# An antibody Fv against a cupin domain, edit by edit

A proline sits in a loop of the target, just after a methionine and an isoleucine. Its rigid ring marks the site studied here on a cupin type-2 domain-containing protein from the Terrabacteria group.

Target sequence: MFVGKGEPTPVEMIPGIFRKTMSTTAGMMLCEMTLRSGTHVPAHSHPHEQIGYVVSGSLRLRIGSEERRLDPGDAYGIPGGVEHEAWAEADTVLVEVFHPQREDYR

Starting Fv: VH: EVQLVESGGGLVQPGGSLRLSCAASGFTSGSSYMTWVRQAPGKGLEWVSYISKVGGLIYYADSVKGRFTISRDNSKNTLYLQMNSLRAEDTAVYYCARFSFGVDEERKAVWGQGTLVTVSS VL: DIQMTQSPSSLSASVGDRVTITCQASQDISDRVNWYQQKPGKAPKLLIYDADNLQTGVPSRFSGSGSGTDFTFTISSLQPEDIATYYCQQDYSAVFTFGQGTKVEIK

Structure prediction before any mutation:
């Protein structure tokens, strides 16, 4: 199954965070996230494990007690149930994969 | 059409607690926020808290952080605001409101009628 | 937090007059400004969203414009039922803020 970049409709999840749900399989979901500079993603957790990759911009990410700035080309992994929190330090594009798929993102 | 009805307001002593409810009716699709906004007598509007529908993200105004808790029961289509450690400055009419980003059949923003909370000795 | 400075704080005008209210944001907020009407004892009612979009069911005498930091709300021909307080509000940030309000009265 193929999905063109223009096919998914962006969803503003909160002010400054836009999600495109690009592809979904039985066990996985790939999303493109666009974060406006200065956007704060407050501390939260979910059962889905999550991996991500910074396509452009700059993301400060806390996973549990560890925090790091991520630049384009950097990746991260967040185990299910682990609290995380993020700040976009520039206009930022991420690719994220969830397992299992997130029903609320469909 | 979406309609919101608040309840749970009343008179309470400083340090007390109240739980506000907001029953939502009508169909909604797309992204939305459920929010609480308050208005002290004779004053302007002040945002209190919201919860996003997608992602379940929660934000609080600094004036209420640590004392108020927003929650949602999707099975009852109901938003709650648990208010603890109430202070005189929390006296206000509390409105529930829904904002949406996707196509709302009738409105981008819908407000309830408000419920009065009075914190007084 | 993004501050919304609304002007004037009150105004008095005659029926049929053009009324203009301004709102200035403390930073660039694109077009993310909403305008509300609130009558005494009632909840706010959304009139304009995203700076210049008229909410369904709102009379066409209401309009908005602006982008960036400077925004304008206009009533092209004031009617008696337009007596109310008007608020601008930004939703550019997850921390919503409102202007102080503008009370509109009939002379």

All structures here are models, and every effect on binding is a computed estimate that no experiment has checked. Numbering runs sequentially along each chain. Antibody residues carry VH or VL, and the rest belong to the target.

That proline, P15, starts out against VH Y33. CDR-H2 covers M13, I14 and the stretch from H40 to H44, while VL reaches E12 and R36. Each mutant is built from and compared with the best design so far, the incumbent.

## CDR-L3 and the VH aromatics

VL Y92->A is expected to hurt, so the starting design stays. The tyrosine packs against R36 and hydrogen-bonds to it through the backbone, whereas the alanine mutant has no reliable pose. Alanine retains a backbone, so the likelier loss is the ring's broad surface against the arginine.

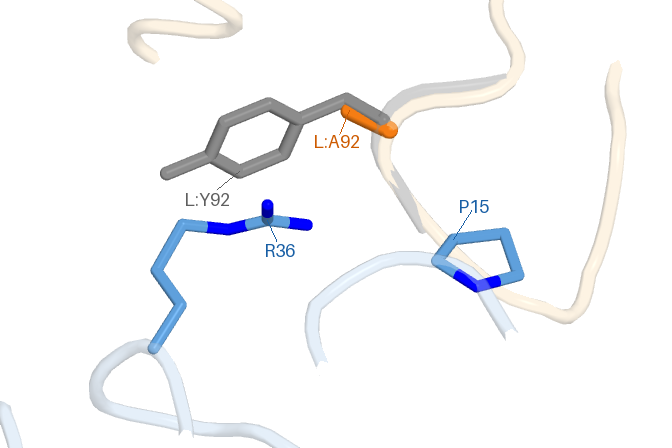
VL Y92->A is overlaid on the earlier pose near P15 and R36, with the old side chain gray, the new one orange and target residues blue. The close-ups each come from a single predicted structure, whose polar contacts are dashed; some don't hold up in repeat predictions, and the text doesn't count them.

With VH G56->D and VH L57->F, predicted binding is improved, and this mutant becomes the incumbent. The glycine makes no lasting contact, but aspartate forms a salt bridge with R102. Phenylalanine keeps leucine's contacts with I14, V41, P42 and H44 and also reaches M13, although VH V54 loses Y105. Both charge pairing and fuller packing are plausible gains, and their shares cannot be separated.

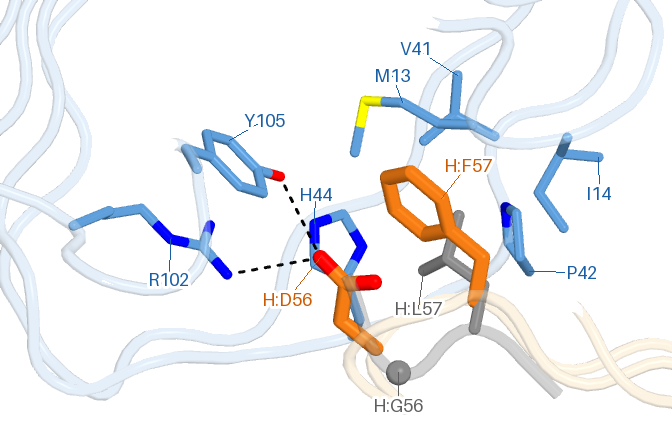
VH L57->F and VH G56->D appear with M13, I14, V41, P42, H44 and R102.

A mutant combining VH F57->Y, VH F101->N and VH A109->S ranks far worse, with no dependable placement on the target. Tyrosine brings a hydroxyl to a largely nonpolar patch, and asparagine removes the ring that rests on E12. Either could be costly. VH A109 has no stable contact to lose.

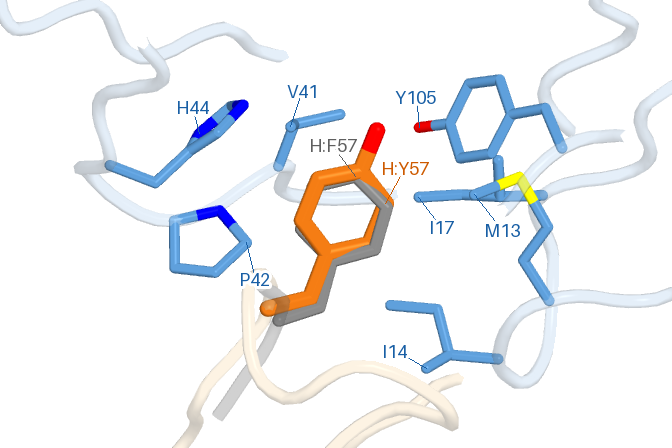
VH F57->Y is shown among M13, I14, V41, P42 and H44.

VH F57->L with VL A94->I is expected to be a much weaker binder, and its pose is uncertain. Leucine already fits the patch around I14 in the starting design, so suspicion falls more on isoleucine. VL A94 lies against P15, where a larger, branched side chain may not fit.

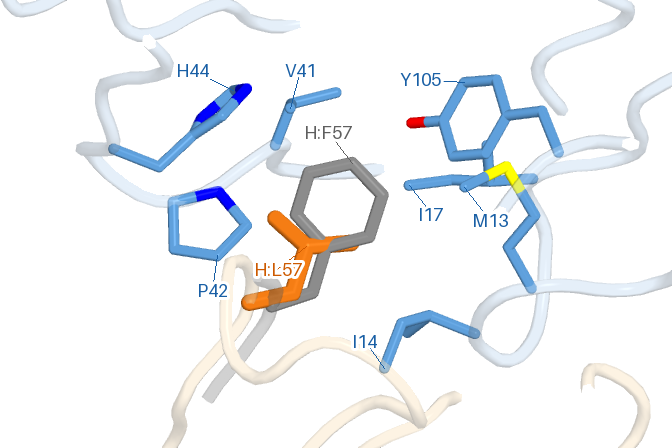
VH F57->L is overlaid on the earlier pose beside I14, V41, P42 and H44.

Pairing VH Y33->F with VL A94->I greatly reduces predicted binding, again without a settled pose. In the incumbent, VH Y33 packs against M13 and hydrogen-bonds to the backbone of E12, and phenylalanine lacks the hydroxyl for such a bond. The recurring isoleucine supports the idea of crowding at P15, though it is never tested alone.

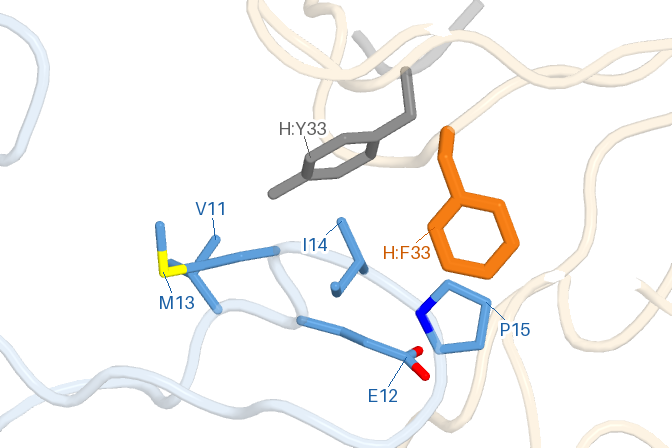
VH Y33->F is shown along the target segment from V11 to P15.

## The rim near P15 and R36

VL S93->N leaves predicted binding essentially unchanged, and the incumbent stays. Serine only grazes P15, while asparagine grazes both P15 and R36. VL Y92 gains a hydrogen bond to R36, and VH V103 loses contact with T9. These small shifts at the rim may offset each other.

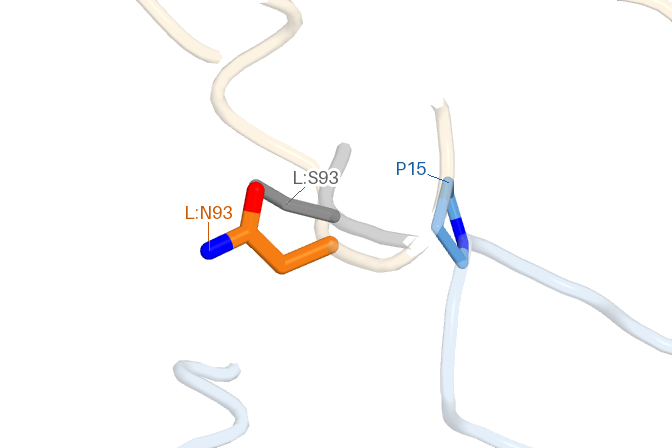
VL S93->N is shown next to P15.

Together, VH K53->P, VH D104->R and VL S93->N rank level with the incumbent and are not kept. Neither VH position holds a steady contact before or after, which may be why even a charge reversal is tolerated. The asparagine again brushes P15 and R36. VH Y33 gains a hydrogen bond to the backbone of M13, and VH V103 leaves T9.

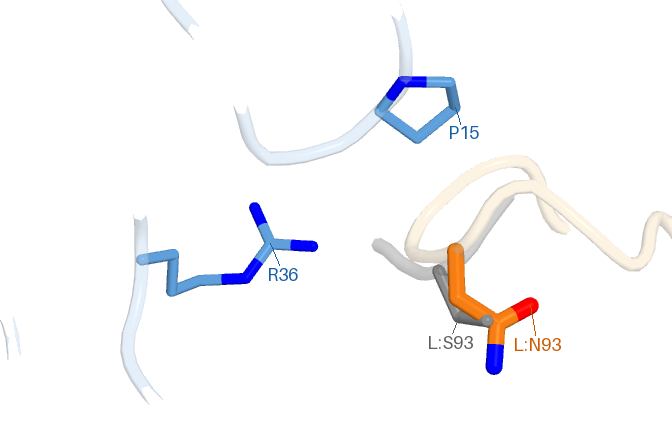
VL S93->N appears with P15 and R36.

## CDR-H2 and its neighbors

The combination of VH F57->S, VH Y59->V and VH F101->W is expected to hurt badly, and no convincing pose emerges. The rings of VH F57 and VH Y59 both cover I14 and P42, and the tyrosine also hydrogen-bonds to the backbone of H40. Shrinking both probably uncovers this patch, while tryptophan may be too bulky beside E12.

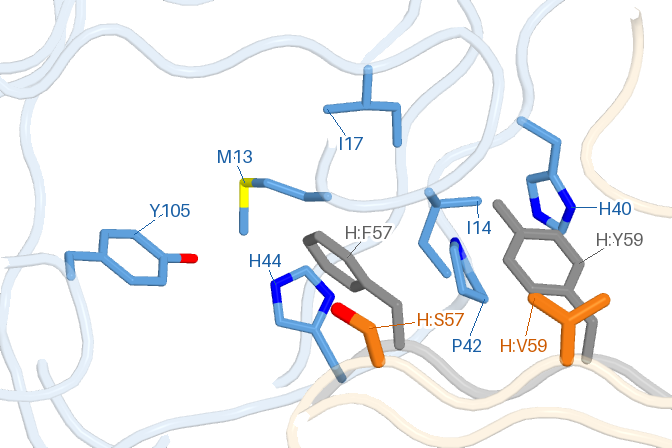
VH F57->S and VH Y59->V are overlaid on the earlier pose near I14, H40, P42 and H44.

Predicted binding drops sharply with VH F57->M, VL R32->H and VL Y92->F. Methionine replaces a flat ring with a flexible chain, histidine is poorly suited to maintain the salt bridge from VL R32 to E12, and phenylalanine removes a hydroxyl near R36. With no trustworthy pose, the blame cannot be assigned.

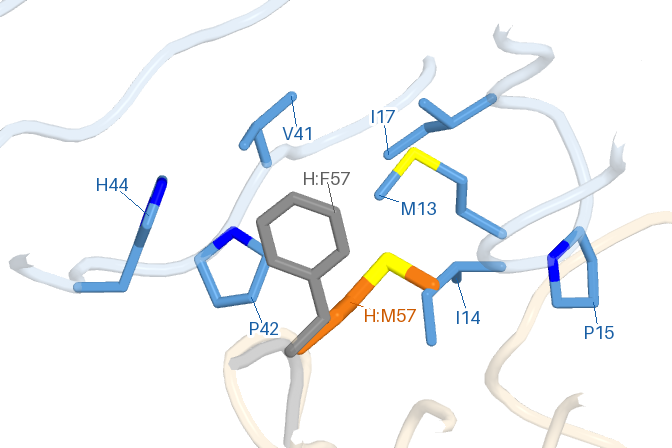
VH F57->M is overlaid on the earlier pose among M13, I14, V41, P42 and H44.

VH V54->L plus VL S93->G ranks far worse, and the model cannot place it with confidence. Valine packs against target D104, where the longer leucine may be crowded. The serine hardly meets P15, so any cost of glycine might come from loosening CDR-L3.

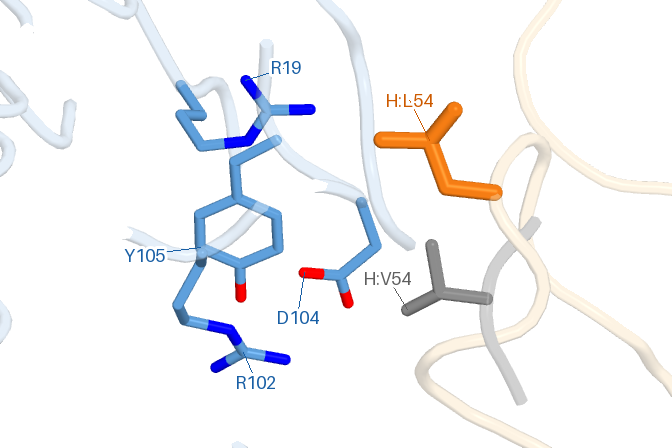
VH V54->L is shown near target R102, D104 and Y105.

A much weaker binder is expected from VH D56->G with VL F96->Y, which also lacks a clear pose. Glycine gives up the salt bridge with R102, and tyrosine adds a polar group to a ring that lies against P15. The starting design docks with that glycine, so the lost bridge may be only part of the explanation.

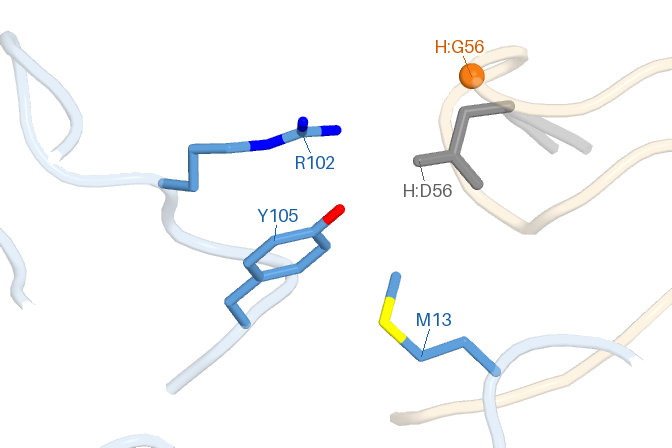
VH D56->G appears with M13, R102 and Y105.

VH V54->T and VH F101->M make little predicted difference, and neither is carried forward. Threonine, branched like valine, still packs against target D104, and methionine takes over the contact with E12. VH D56 picks up H44 as VH V103 loses T9. Both positions seem to accept substitutes of similar bulk.

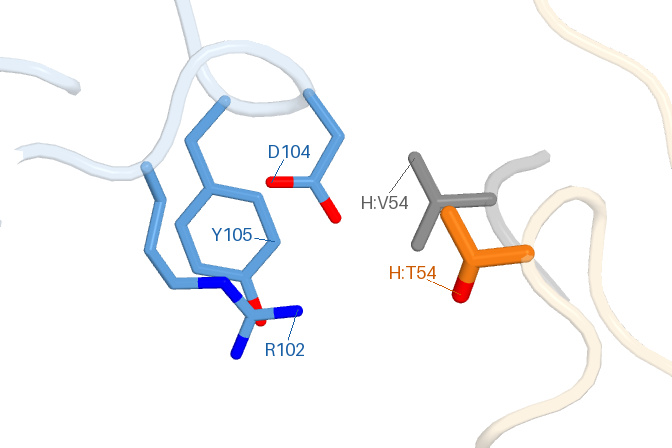
VH V54->T is shown beside target R102, D104 and Y105.

## Around the E12 to P15 segment

VH S52->D with VL R32->S is expected to hurt, so the incumbent stands. Serine makes no lasting contact, giving up the arginine's salt bridge with E12 along with its unfavorable closeness to R36. Aspartate skims M13 and I14 as VH S52 does, but puts a charge beside nonpolar groups. Either edit could explain the decline. VH V103 also loses T9, as it does in the neutral mutants.

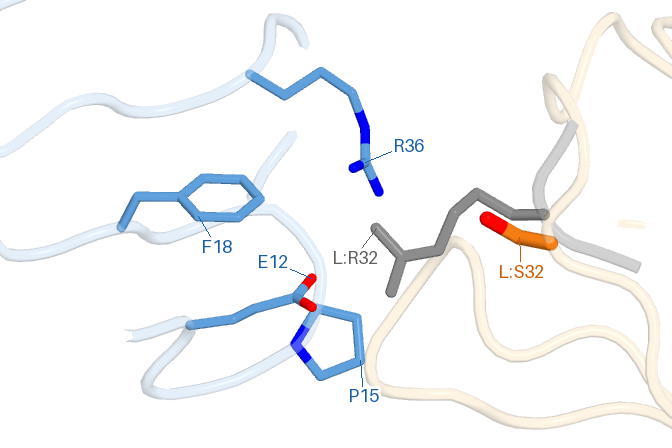
VL R32->S appears with E12, P15, F18 and R36.

With VH Y50->L, VH K53->P and VL D31->N, predicted binding is greatly improved, and all three enter the new incumbent. Leucine keeps the tyrosine's contact with I14, and proline packs against M13, where lysine has no steady partner. VL position 31 has no stable contact before or after. VH Y33 gains packing with E12, VH V54 with Y105 and VH F101 with F18, while VH V103 loses T9.

The smaller leucine may let the target settle closer. The same proline makes no steady contact in an earlier, neutral mutant, so any benefit from it probably depends on its neighbors.

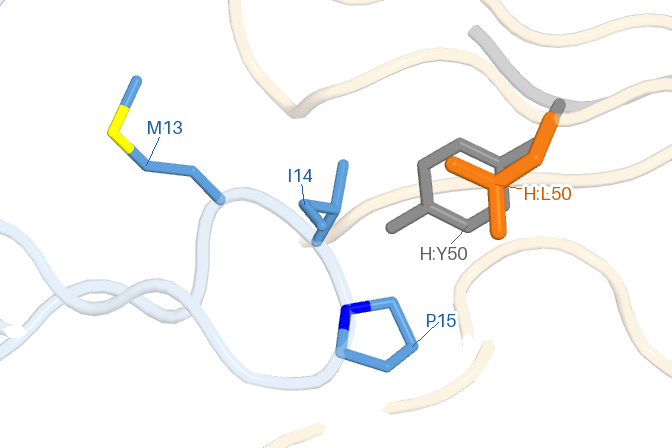
VH Y50->L is shown against M13, I14 and P15.

On this background, VL S93->N ranks better and becomes the incumbent. Serine brushes P15 and R36, and asparagine only P15, so direct contact does not explain the gain. Elsewhere, VL N31 gains a hydrogen bond to R36 as VL Y92 loses its backbone bond there. VH P53 reaches E12, and VH D56 comes near the like charge of target D104. An edit that was neutral before now seems to help through small rearrangements.

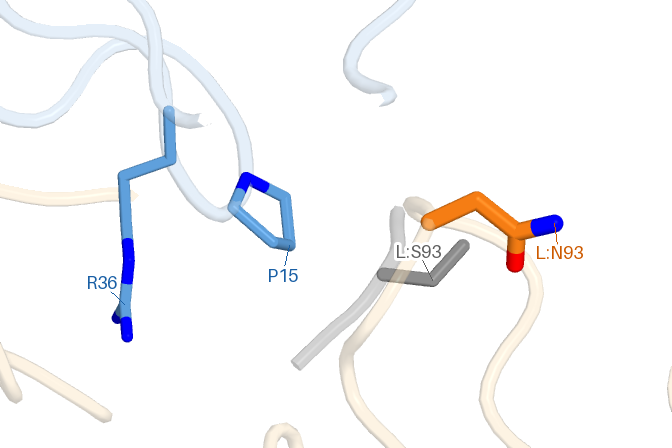
VL S93->N is shown near P15 and R36.

The mutant with VH F57->R, VH F101->L and VL N93->D is expected to be a far weaker binder and has no credible pose. Arginine puts a charge on the patch formed by I14, V41, P42 and H44, a likely mismatch. Leucine could in principle keep the backbone hydrogen bond from VH F101 to E12 but changes the shape there, and aspartate adds a charge near P15.

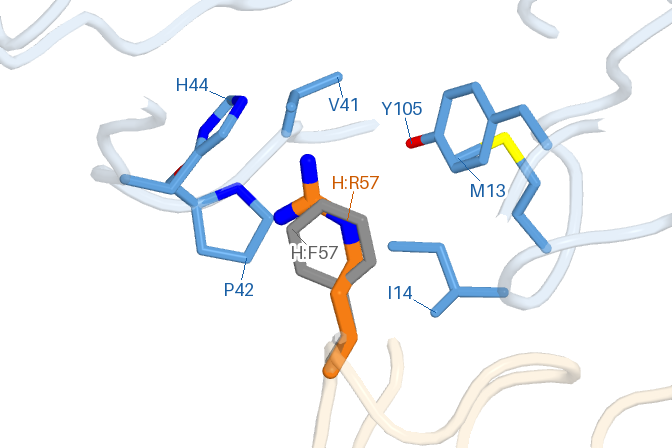
VH F57->R is overlaid on the earlier pose among I14, V41, P42 and H44.

## The whole interface

The best design carries VH Y50->L, VH K53->P, VH G56->D, VH L57->F, VL D31->N and VL S93->N. It ranks far better than the start, and its interface is modeled with confidence.

Final Fv: VH: EVQLVESGGGLVQPGGSLRLSCAASGFTSGSSYMTWVRQAPGKGLEWVSLISPVGDFIYYADSVKGRFTISRDNSKNTLYLQMNSLRAEDTAVYYCARFSFGVDEERKAVWGQGTLVTVSS VL: DIQMTQSPSSLSASVGDRVTITCQASQDISNRVNWYQQKPGKAPKLLIYDADNLQTGVPSRFSGSGSGTDFTFTISSLQPEDIATYYCQQDYNAVFTFGQGTKVEIK

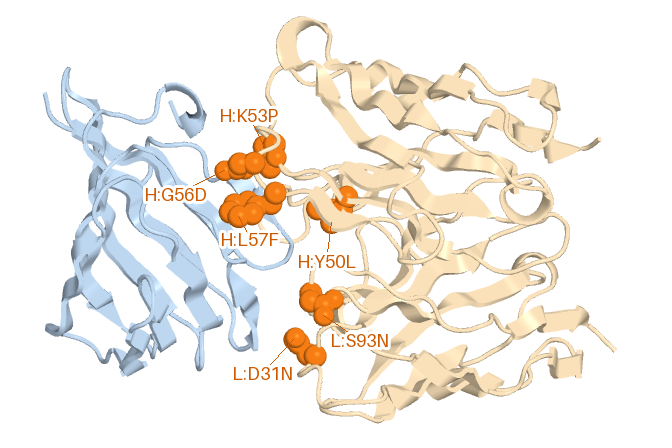
The final complex has the target in pale blue, the Fv in pale orange and the side chains that differ from the start as orange spheres.

The predictions favor close, mostly nonpolar packing around target V11 to P15. VH Y33 lies along this segment, and both it and VH F101 hydrogen-bond to E12 through their backbones. VH P53 covers V11 to M13, while VH L50, a small VL A94 and an aromatic VL F96 surround P15. The neighboring patch of I14, V41, P42 and H44 appears to suit the rings of VH F57 and VH Y59.

At the edges, the models favor an acid at VH 56 facing R102 and a compact, branched residue at VH 54 against target D104 and Y105. R36 takes a hydrogen bond from VL N31 and a salt bridge from VL D50, and it packs against VL R32 despite their like charges. VL Y92, now against G38, is best left large, and asparagine is favored at VL 93 once the other edits are present.

The predictions argue against extra bulk at VL 94, small or charged residues at VH 57, and stripping the side chain from VL 92 or VL 32. Only the warning at VL 92 rests on an isolated edit, and the others are inferred from combinations.